Minibinder mutations against a DUF4783 domain-containing protein

The target is a DUF4783 domain-containing protein from a Crocinitomicaceae bacterium.

Target sequence: MKFLFTLFFIFPLFLKSDFPYEKIKQAFELNDSKKIALMCKDKVLINIMGKENVYSQSQANLVLKDFFKRKPGSSFKFFFKGQDTVKKTKQLPDGSFAIGNYKSKNSEFRVTIHLKKMSNEFKIESLIIELS

Starting minibinder sequence: NEDDVKDPLGLTKKERADFVELERLRTKAVNLILESHKKGKITYDEALEFHLIAFSIDKIEEQKELVKELEKILNQ

In silico complex, binder last:
């Protein structure tokens, strides 16, 4: 008499280069400056309301932490995503983008993110935060 | 030579200036695309394609040419 056996579903692991849009959205919604900074390249341009500089990841965390301290919020929505162009081109470009709206209490900010493809992931090359 | 001196991030003065200039031009292009879409000069799909172009350009002179084209579109 044969009894139950382990059924193995061999799920092929598809290596896929995912754009980090959900991670970006969550980080802004949670004011998670460290999560954003870890998504940055080792040299990232950050411009917050006209004050621009090129930062390391650790410096990016500090300037974003200060921004979220001054402008706390929980709403982020994308207007434009480079992901939407992939459906038309059938190819994943080396550079991509995200443009969205971050809502803080009495202020609304346009956030523009330049994404560059690194070996296994997209990283933030520049992050522009402008009062809308 | 001061132009060969690297900052703590490993960038020369020229490398930093070029990085900053390219991103400023890209931001200008983005603002023109968004304004052109807001004013109905281009569709959402056209704005998406212009953004793809703007974020694919890695040379200052090419980004300047895109800005000129977008200024013409906004002013038509």
């Amino acid at each position: 008499m044969k009894f139950l056996f382990t059924l193995f579903f061999i799920f092929p692991l598809f290596l896929k280069s995912d754009f980090p849009y959900e991670k970006i959205k969550q980080a802004f919604e949670l004011n998670d400056s460290k999560k954003i900074a870890l998504m940055c390249k080792d040299k990232v341009l950050i411009n917050i309301m006209g004050k621009e500089n090129v930062y390391s990841q650790s410096q990016a965390n500090l300037v974003l932490k200060d921004f979220f301290k001054r402008k706390p919020g929980s709403s982020f929505k994308f207007f434009f995503k480079g992901q939407d162009t992939v459906k038309k081109t059938k190819q994943l470009p080396d550079g991509s983008f995200a443009i969205g709206n971050y809502k803080s209490k009495n202020s609304e900010f346009r956030v523009t993110i330049h994404l560059k493809k690194m070996s296994n992931e997209f990283k933030i090359e520049s992050l522009i935060i402008e009062l809308s | 030579n001061e132009d060969d001196v690297k900052d703590p991030l490993g960038l020369t003065k020229k490398e930093r200036a070029d990085f900053v200039e390219l991103e400023r031009l890209r931001t200008k292009a983005v603002n023109l695309i968004l304004e052109s879409h807001k004013k109905g000069k281009i569709t959402y799909d056209e704005a998406l394609e212009f953004h793809l172009i703007a974020f694919s350009i890695d040379k200052i002179e090419e980004q300047k040419e895109l800005v000129k084209e977008l200024e013409k579109i906004l002013n038509q």

All structures here are computer models, and every effect on binding is predicted from them rather than measured.

The first trial is R24Y, in the binder's first helix, where R24 forms a salt bridge with the target's E52. With R24Y, the binder is predicted to grip the target less well. The tyrosine finds no lasting contact, and the likely cost is the lost charge pair, which a neutral ring cannot replace. The starting design remains the current lead.

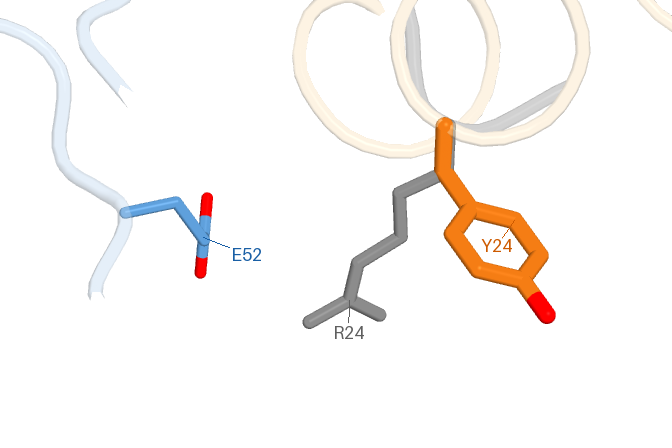
R24Y beside the target's E52, with the old side chain in gray, the new one in orange and target residues in blue. In every panel, a dashed line is a polar contact in that particular model; the text goes by what most predictions agree on, which may be fewer bonds.

Trial 2 is L9F+R16M. The binder's L9, in a loop, rests against the target's K43, V54, Y55 and S56 and makes a backbone hydrogen bond to K43. Its R16, in the first helix, hydrogen-bonds to the target's N53. The predicted effect on binding is strongly detrimental. F9 loses the backbone bond and the contact with the target's V54, while M16 touches V54 but gives up the bond to N53. The binder's F55 also leaves the target's T112. Either lost bond could matter, and neither mutation is kept.

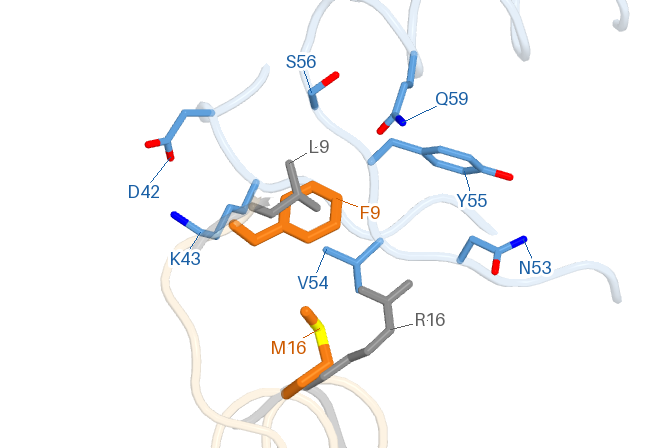
L9F+R16M among the target's K43, N53, V54, Y55 and S56.

Trial 3 is L34I+L52Q. The binder's L34, in the first helix, lies against the target's F80 and R110, and its L52, in the second, meets the target's T85 and P93. This pair is expected to worsen binding greatly. The model cannot place the variant with confidence, so there are no reliable contacts to explain the result or assign it to one mutation. Both are dropped.

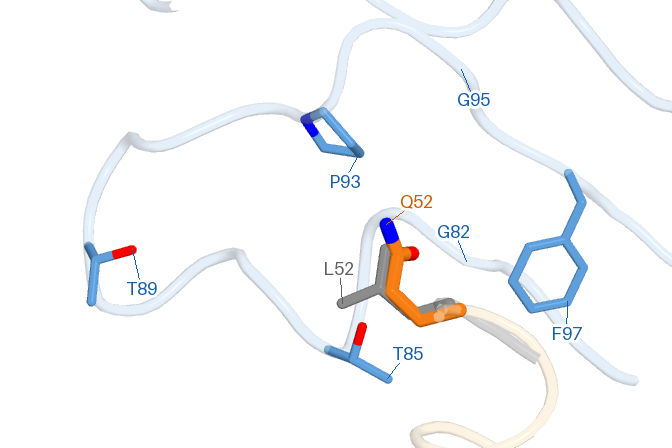
L52Q with the target's T85, T89, P93 and F97.

Trial 4 is R26S+H51R. The binder's R26, in the first helix, hydrogen-bonds to the target's H114, and its H51, in the second, sits against the target's F80, F97 and I99. Predicted affinity falls far below that of the current lead, which stays. The binding arrangement is uncertain. A charged arginine may suit that hydrophobic patch poorly, but serine is also much shorter than the arginine it replaces, and either could be responsible.

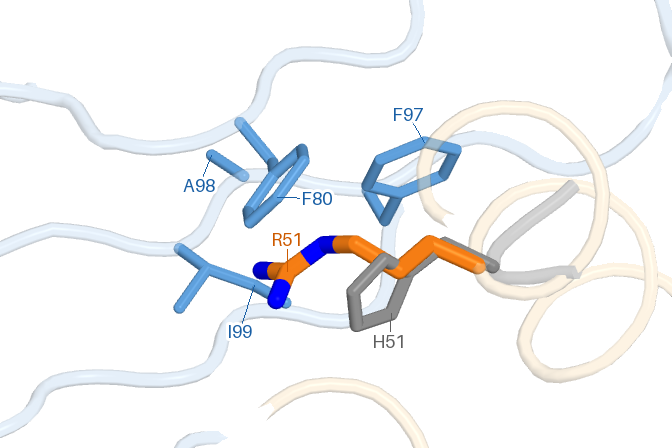
H51R near the target's F80, F97 and I99, with the variant superimposed on the earlier design's pose.

Trial 5 is T43S, at a binder loop position with no regular contact with the target. The modelled interaction keeps about the strength of the current lead. Serine makes no steady contact either, so the missing methyl group probably has little bearing on the interface. The mutation is not adopted.

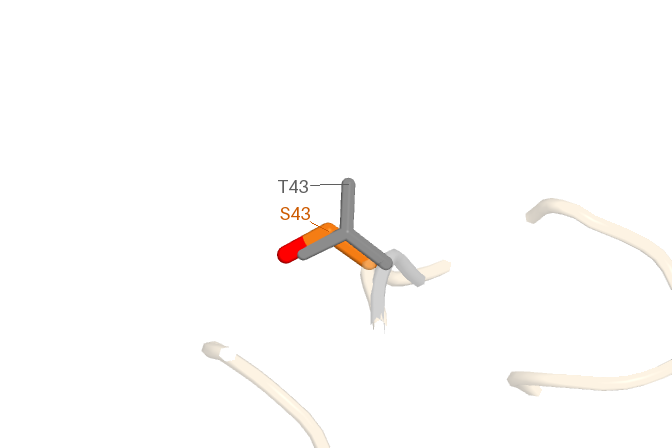
T43S, with no target residue close enough to be drawn.

Trial 6 is L52K+E65K. The binder's L52 touches the target's T85 and P93, while its E65, in the third helix, has no stable contact with the target. Together, these mutations are a large setback for predicted binding. No dependable pose emerges. The pair makes the binder more positively charged, but whether that matters is unclear, and both mutations are discarded.

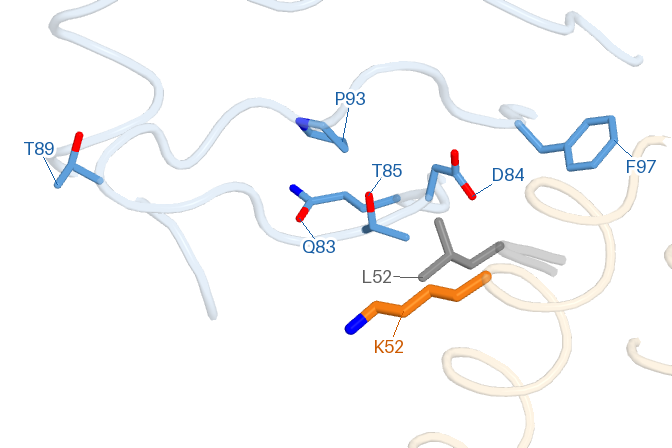
L52K with the target's D84, T85, P93 and F97.

Trial 7 is N31R+H51I. The binder's N31, in the first helix, hydrogen-bonds to the target's R110, and its H51 contacts the target's F80, F97 and I99. With these mutations, the binder is predicted to hold the target less tightly. R31 gains a salt bridge to the target's E130 but trades the bond to R110 for a close approach of two positive charges. I51 keeps all of the histidine's partners, while the binder's F55 loses the target's T112. Repulsion is a plausible cause, though the branched isoleucine may also fit its helix less well. The current lead is unchanged.

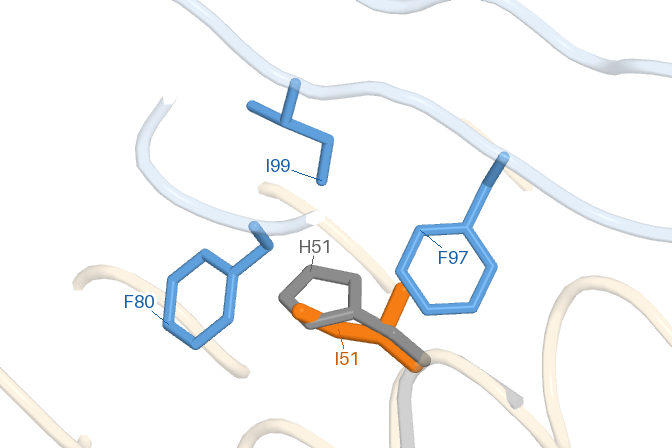
H51I against the target's F80, F97 and I99.

Trial 8 is R16A+H51G. It shortens the binder side chain that bonds to the target's N53 and removes the one facing the target's F80, F97 and I99. The computed effect on binding is very unfavorable. A16 has no steady partner, and G51 only grazes the target's F97. The binder's V20, L34 and H37 pick up contacts, but its Y44 loses a hydrogen bond to the backbone of the target's F79, and its L52 and F55 lose the target's P93 and T112, respectively. The lost bonds, an unfilled hydrophobic patch and glycine's tendency to loosen helices could all contribute. Neither mutation is retained.

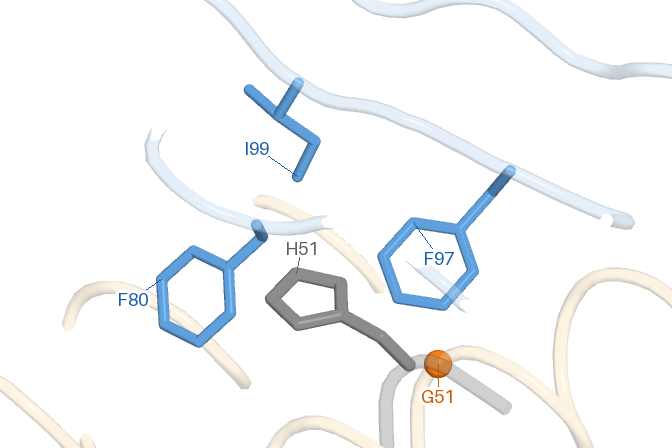
H51G facing the target's F80, F97 and I99.

Trial 9 is K13R+H51L. The binder's K13, in the first helix, has no consistent target contact, and its H51 lies on the target's F80, F97 and I99. This combination is expected to improve binding. R13 stays out of steady contact, while L51 meets the same residues as the histidine did. Leucine is nonpolar and favors helices, making it the likelier contributor, although it is not tested alone. The binder's F55 again loses the target's T112, so that contact appears dispensable. K13R+H51L becomes the current lead.

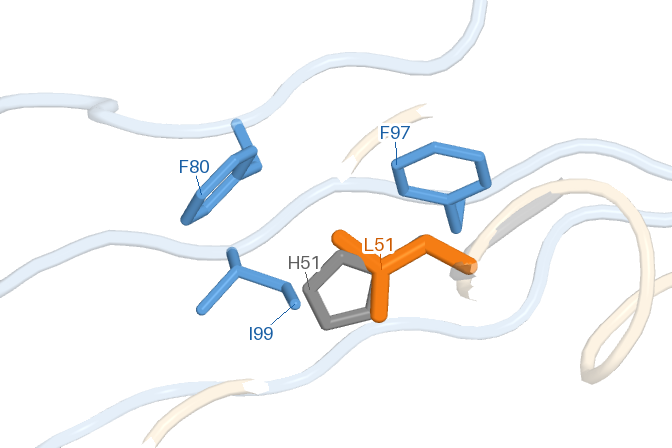
H51L against the target's F80, F97 and I99.

Trial 10 is N31E+L51Q. It replaces the binder asparagine bonded to the target's R110 and the leucine resting on the target's F80, F97 and I99. Predicted affinity drops sharply relative to the current lead. The model gives no trustworthy placement, so it cannot show whether E31 pairs with the target's R110. Glutamine may be too polar for the hydrophobic patch, and glutamate might be repelled by the target's E130. Both mutations are set aside.

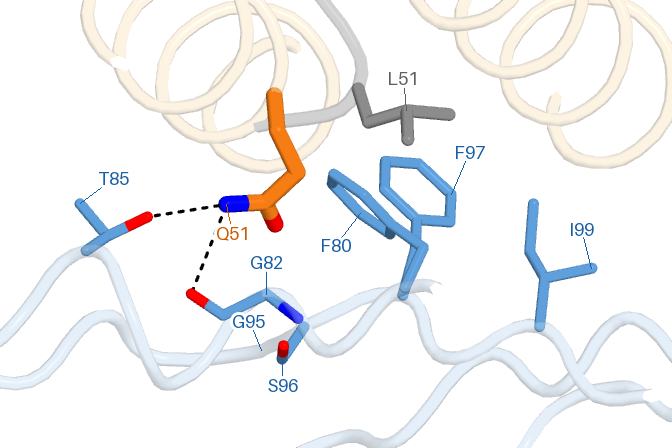
L51Q with the target's F80, F97 and I99.

Trial 11 is F19V, in the binder's first helix, where the phenylalanine ring spans the target's L45, V54 and E125. The modelled interaction loses strength against the current lead. Of those residues, valine reaches only L45. Nearby, the binder's V20 loses the target's L45, and its E23 loses a hydrogen bond to the target's H114. New contacts from the binder's E23 and F55, and relief of a like-charge approach between its E23 and the target's E125, apparently do not compensate. Valine is probably too small to cover this surface, and F19 stays.

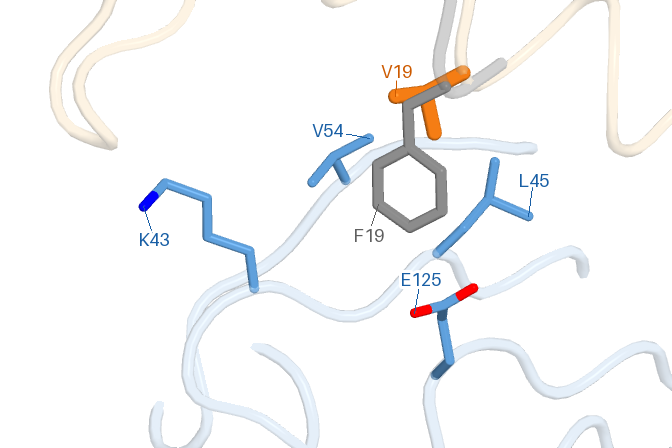
F19V near the target's L45, V54 and E125.

Trial 12 is T27H, also in the binder's first helix, where the threonine only brushes the target's I128. Introduced into this binder, T27H is an improvement for predicted binding. The histidine lies against the target's T112 and I128 and hydrogen-bonds to its E130. The larger ring likely fills space that threonine leaves open while offering a polar nitrogen to the glutamate. T27H joins K13R+H51L in the current lead.

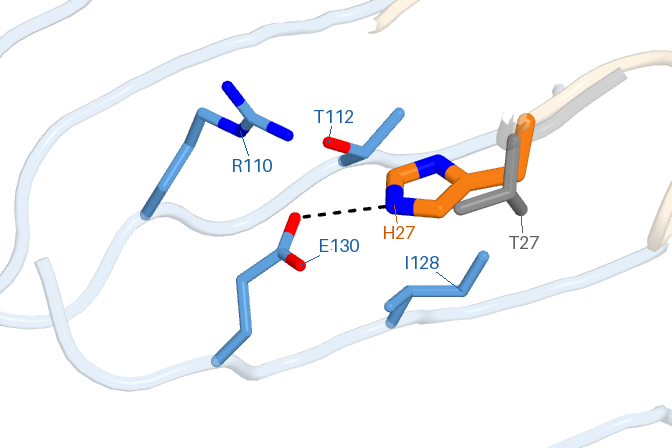
T27H among the target's R110, T112, I128 and E130.

Trial 13 is L52K alone, replacing the binder leucine that touches the target's T85 and P93. With L52K, the binder is predicted to grip the target about as well as before. The lysine contacts the target's F97 instead, perhaps through its hydrocarbon stem. The binder's L48 loses the target's D84 and T85, and its F55 loses the target's S96. This tolerance suggests that L52K alone may not explain trial 6, although the lead has changed since then. The current lead keeps L52.

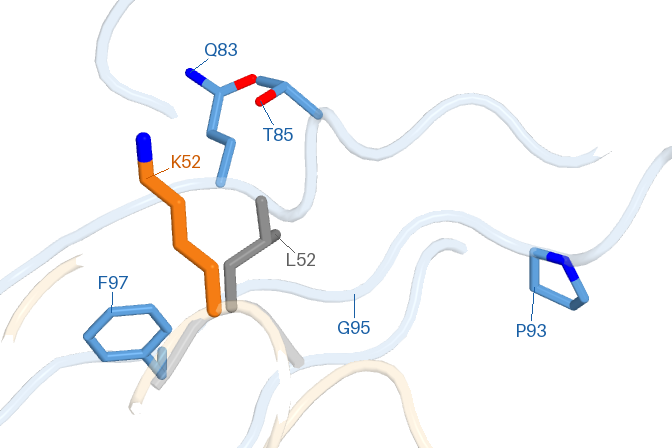
L52K near the target's T85, P93 and F97.

Trial 14 is L34Q, at the binder position lying against the target's F80 and R110. The predicted effect on binding is severely detrimental. Glutamine keeps both partners and even adds a hydrogen bond to R110, so the contacts alone do not explain the decline. One inference is that the target's F80 needs a well-fitting nonpolar neighbor, and that burying an amide there costs more than the bond returns. L34 is kept.

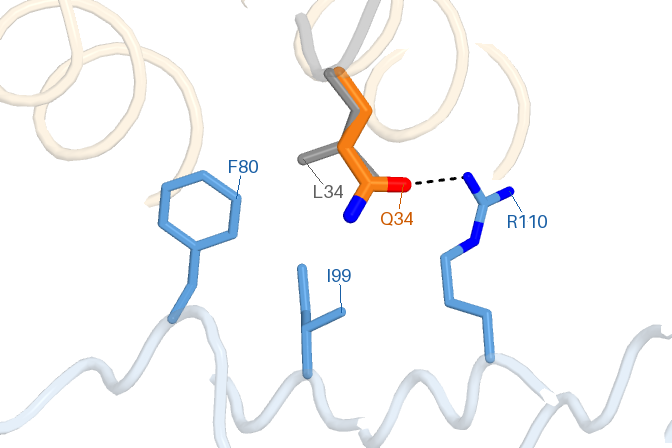
L34Q beside the target's F80, I99 and R110.

Trial 15 is L52F, again replacing the binder's contact with the target's T85 and P93. This mutation is expected to leave binding roughly unchanged. The ring keeps both partners and also reaches the target's T89. Extra contact here seems to be worth little, perhaps because the position is partly exposed, and the current lead stands.

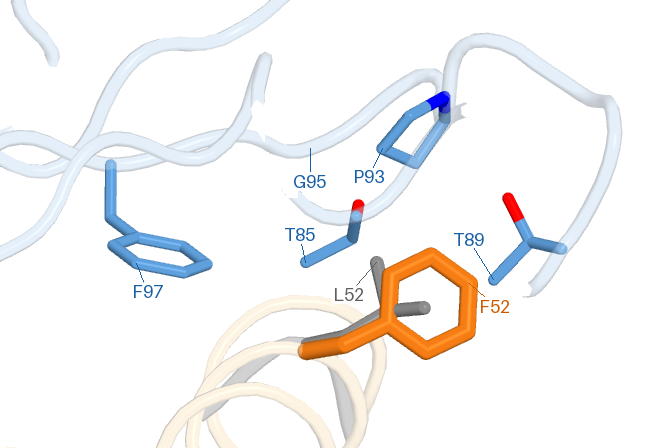
L52F with the target's T85, T89 and P93.

Trial 16 is L48I, in the binder's second helix, where the leucine nestles among the target's F80, D84, T85 and F97. Predicted affinity decreases greatly relative to the current lead. Isoleucine keeps only F80 and T85, and the binder's F55 loses the target's S96. The two side chains are equal in size, but isoleucine branches closer to the backbone, which probably keeps it from reaching the target's F97. Losing D84 and S96 seems less important, since that is tolerated in trial 13. The mutation is dropped.

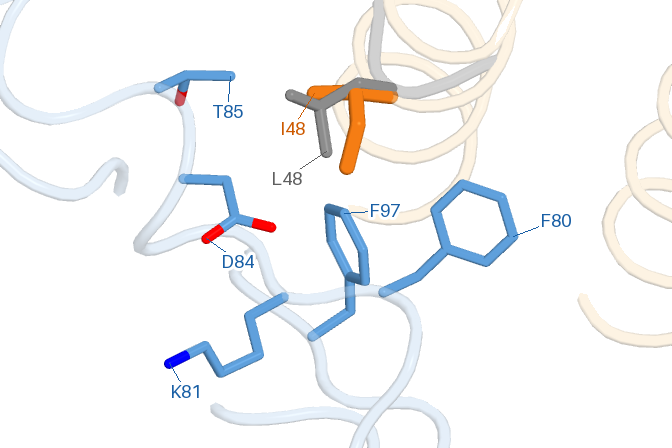
L48I among the target's F80, D84, T85 and F97.

Trial 17 is A17E+L52K. The binder's A17, in the first helix, has no persistent target contact, and its L52 touches the target's T85 and P93. The modelled interaction roughly matches the current lead in strength. E17 finds no steady partner, K52 contacts the target's D84 and F97, and the binder's L48 and F55 lose the same contacts as in trial 13. The glutamate seems to add little to L52K, and neither mutation is carried forward.

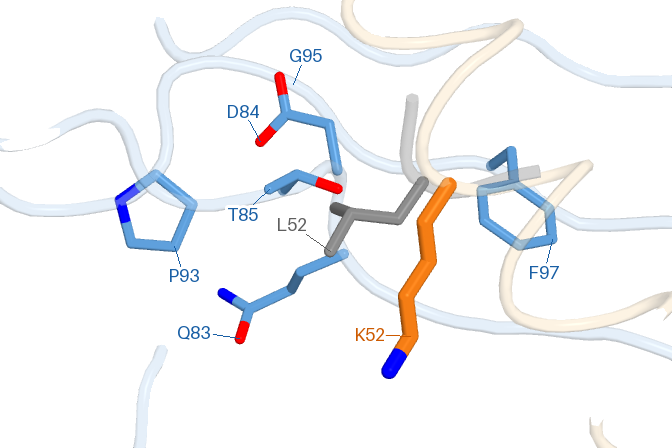
L52K near the target's D84, T85, P93 and F97.

The best design overall carries K13R+T27H+H51L. It is predicted to bind far better than the starting design, and its modelled interface is confident.

Final minibinder sequence: NEDDVKDPLGLTRKERADFVELERLRHKAVNLILESHKKGKITYDEALEFLLIAFSIDKIEEQKELVKELEKILNQ

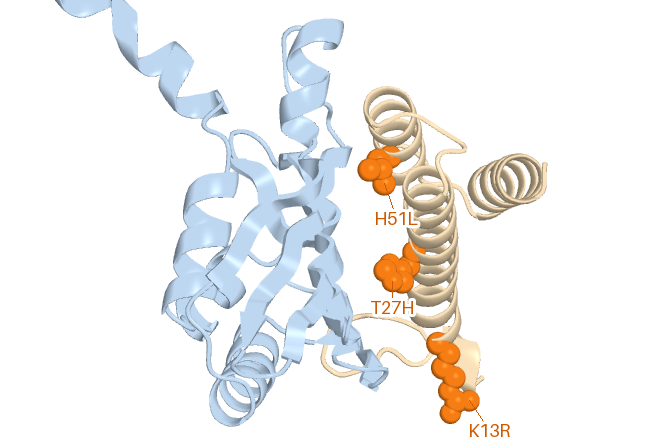
The whole final complex, with the target in pale blue, the binder in pale orange and the side chains of K13R+T27H+H51L as orange spheres.

Against this target, the predictions favor well-fitted nonpolar side chains over the patch formed by its F80, F97 and I99, supplied here by leucines at binder positions 34, 48 and 51. They argue against glutamine at 34 and isoleucine at 48. Variants with arginine, glutamine, glycine or isoleucine at 51 also fare worse, though each carries a second mutation. Binder position 19 prefers a large ring to valine for covering the target's L45 and V54.

Around that core, the predictions favor histidine at binder position 27, reaching the target's T112, I128 and E130, and arginine at 24, paired with the target's E52. The binder's L9, R16, R26 and N31 are best kept, on the weaker evidence of paired mutations, and placing a positive charge beside the target's R110 looks risky. Binder position 52 can accept lysine or phenylalanine without predicted gain, and the changes tried at 17 and 43 make little difference.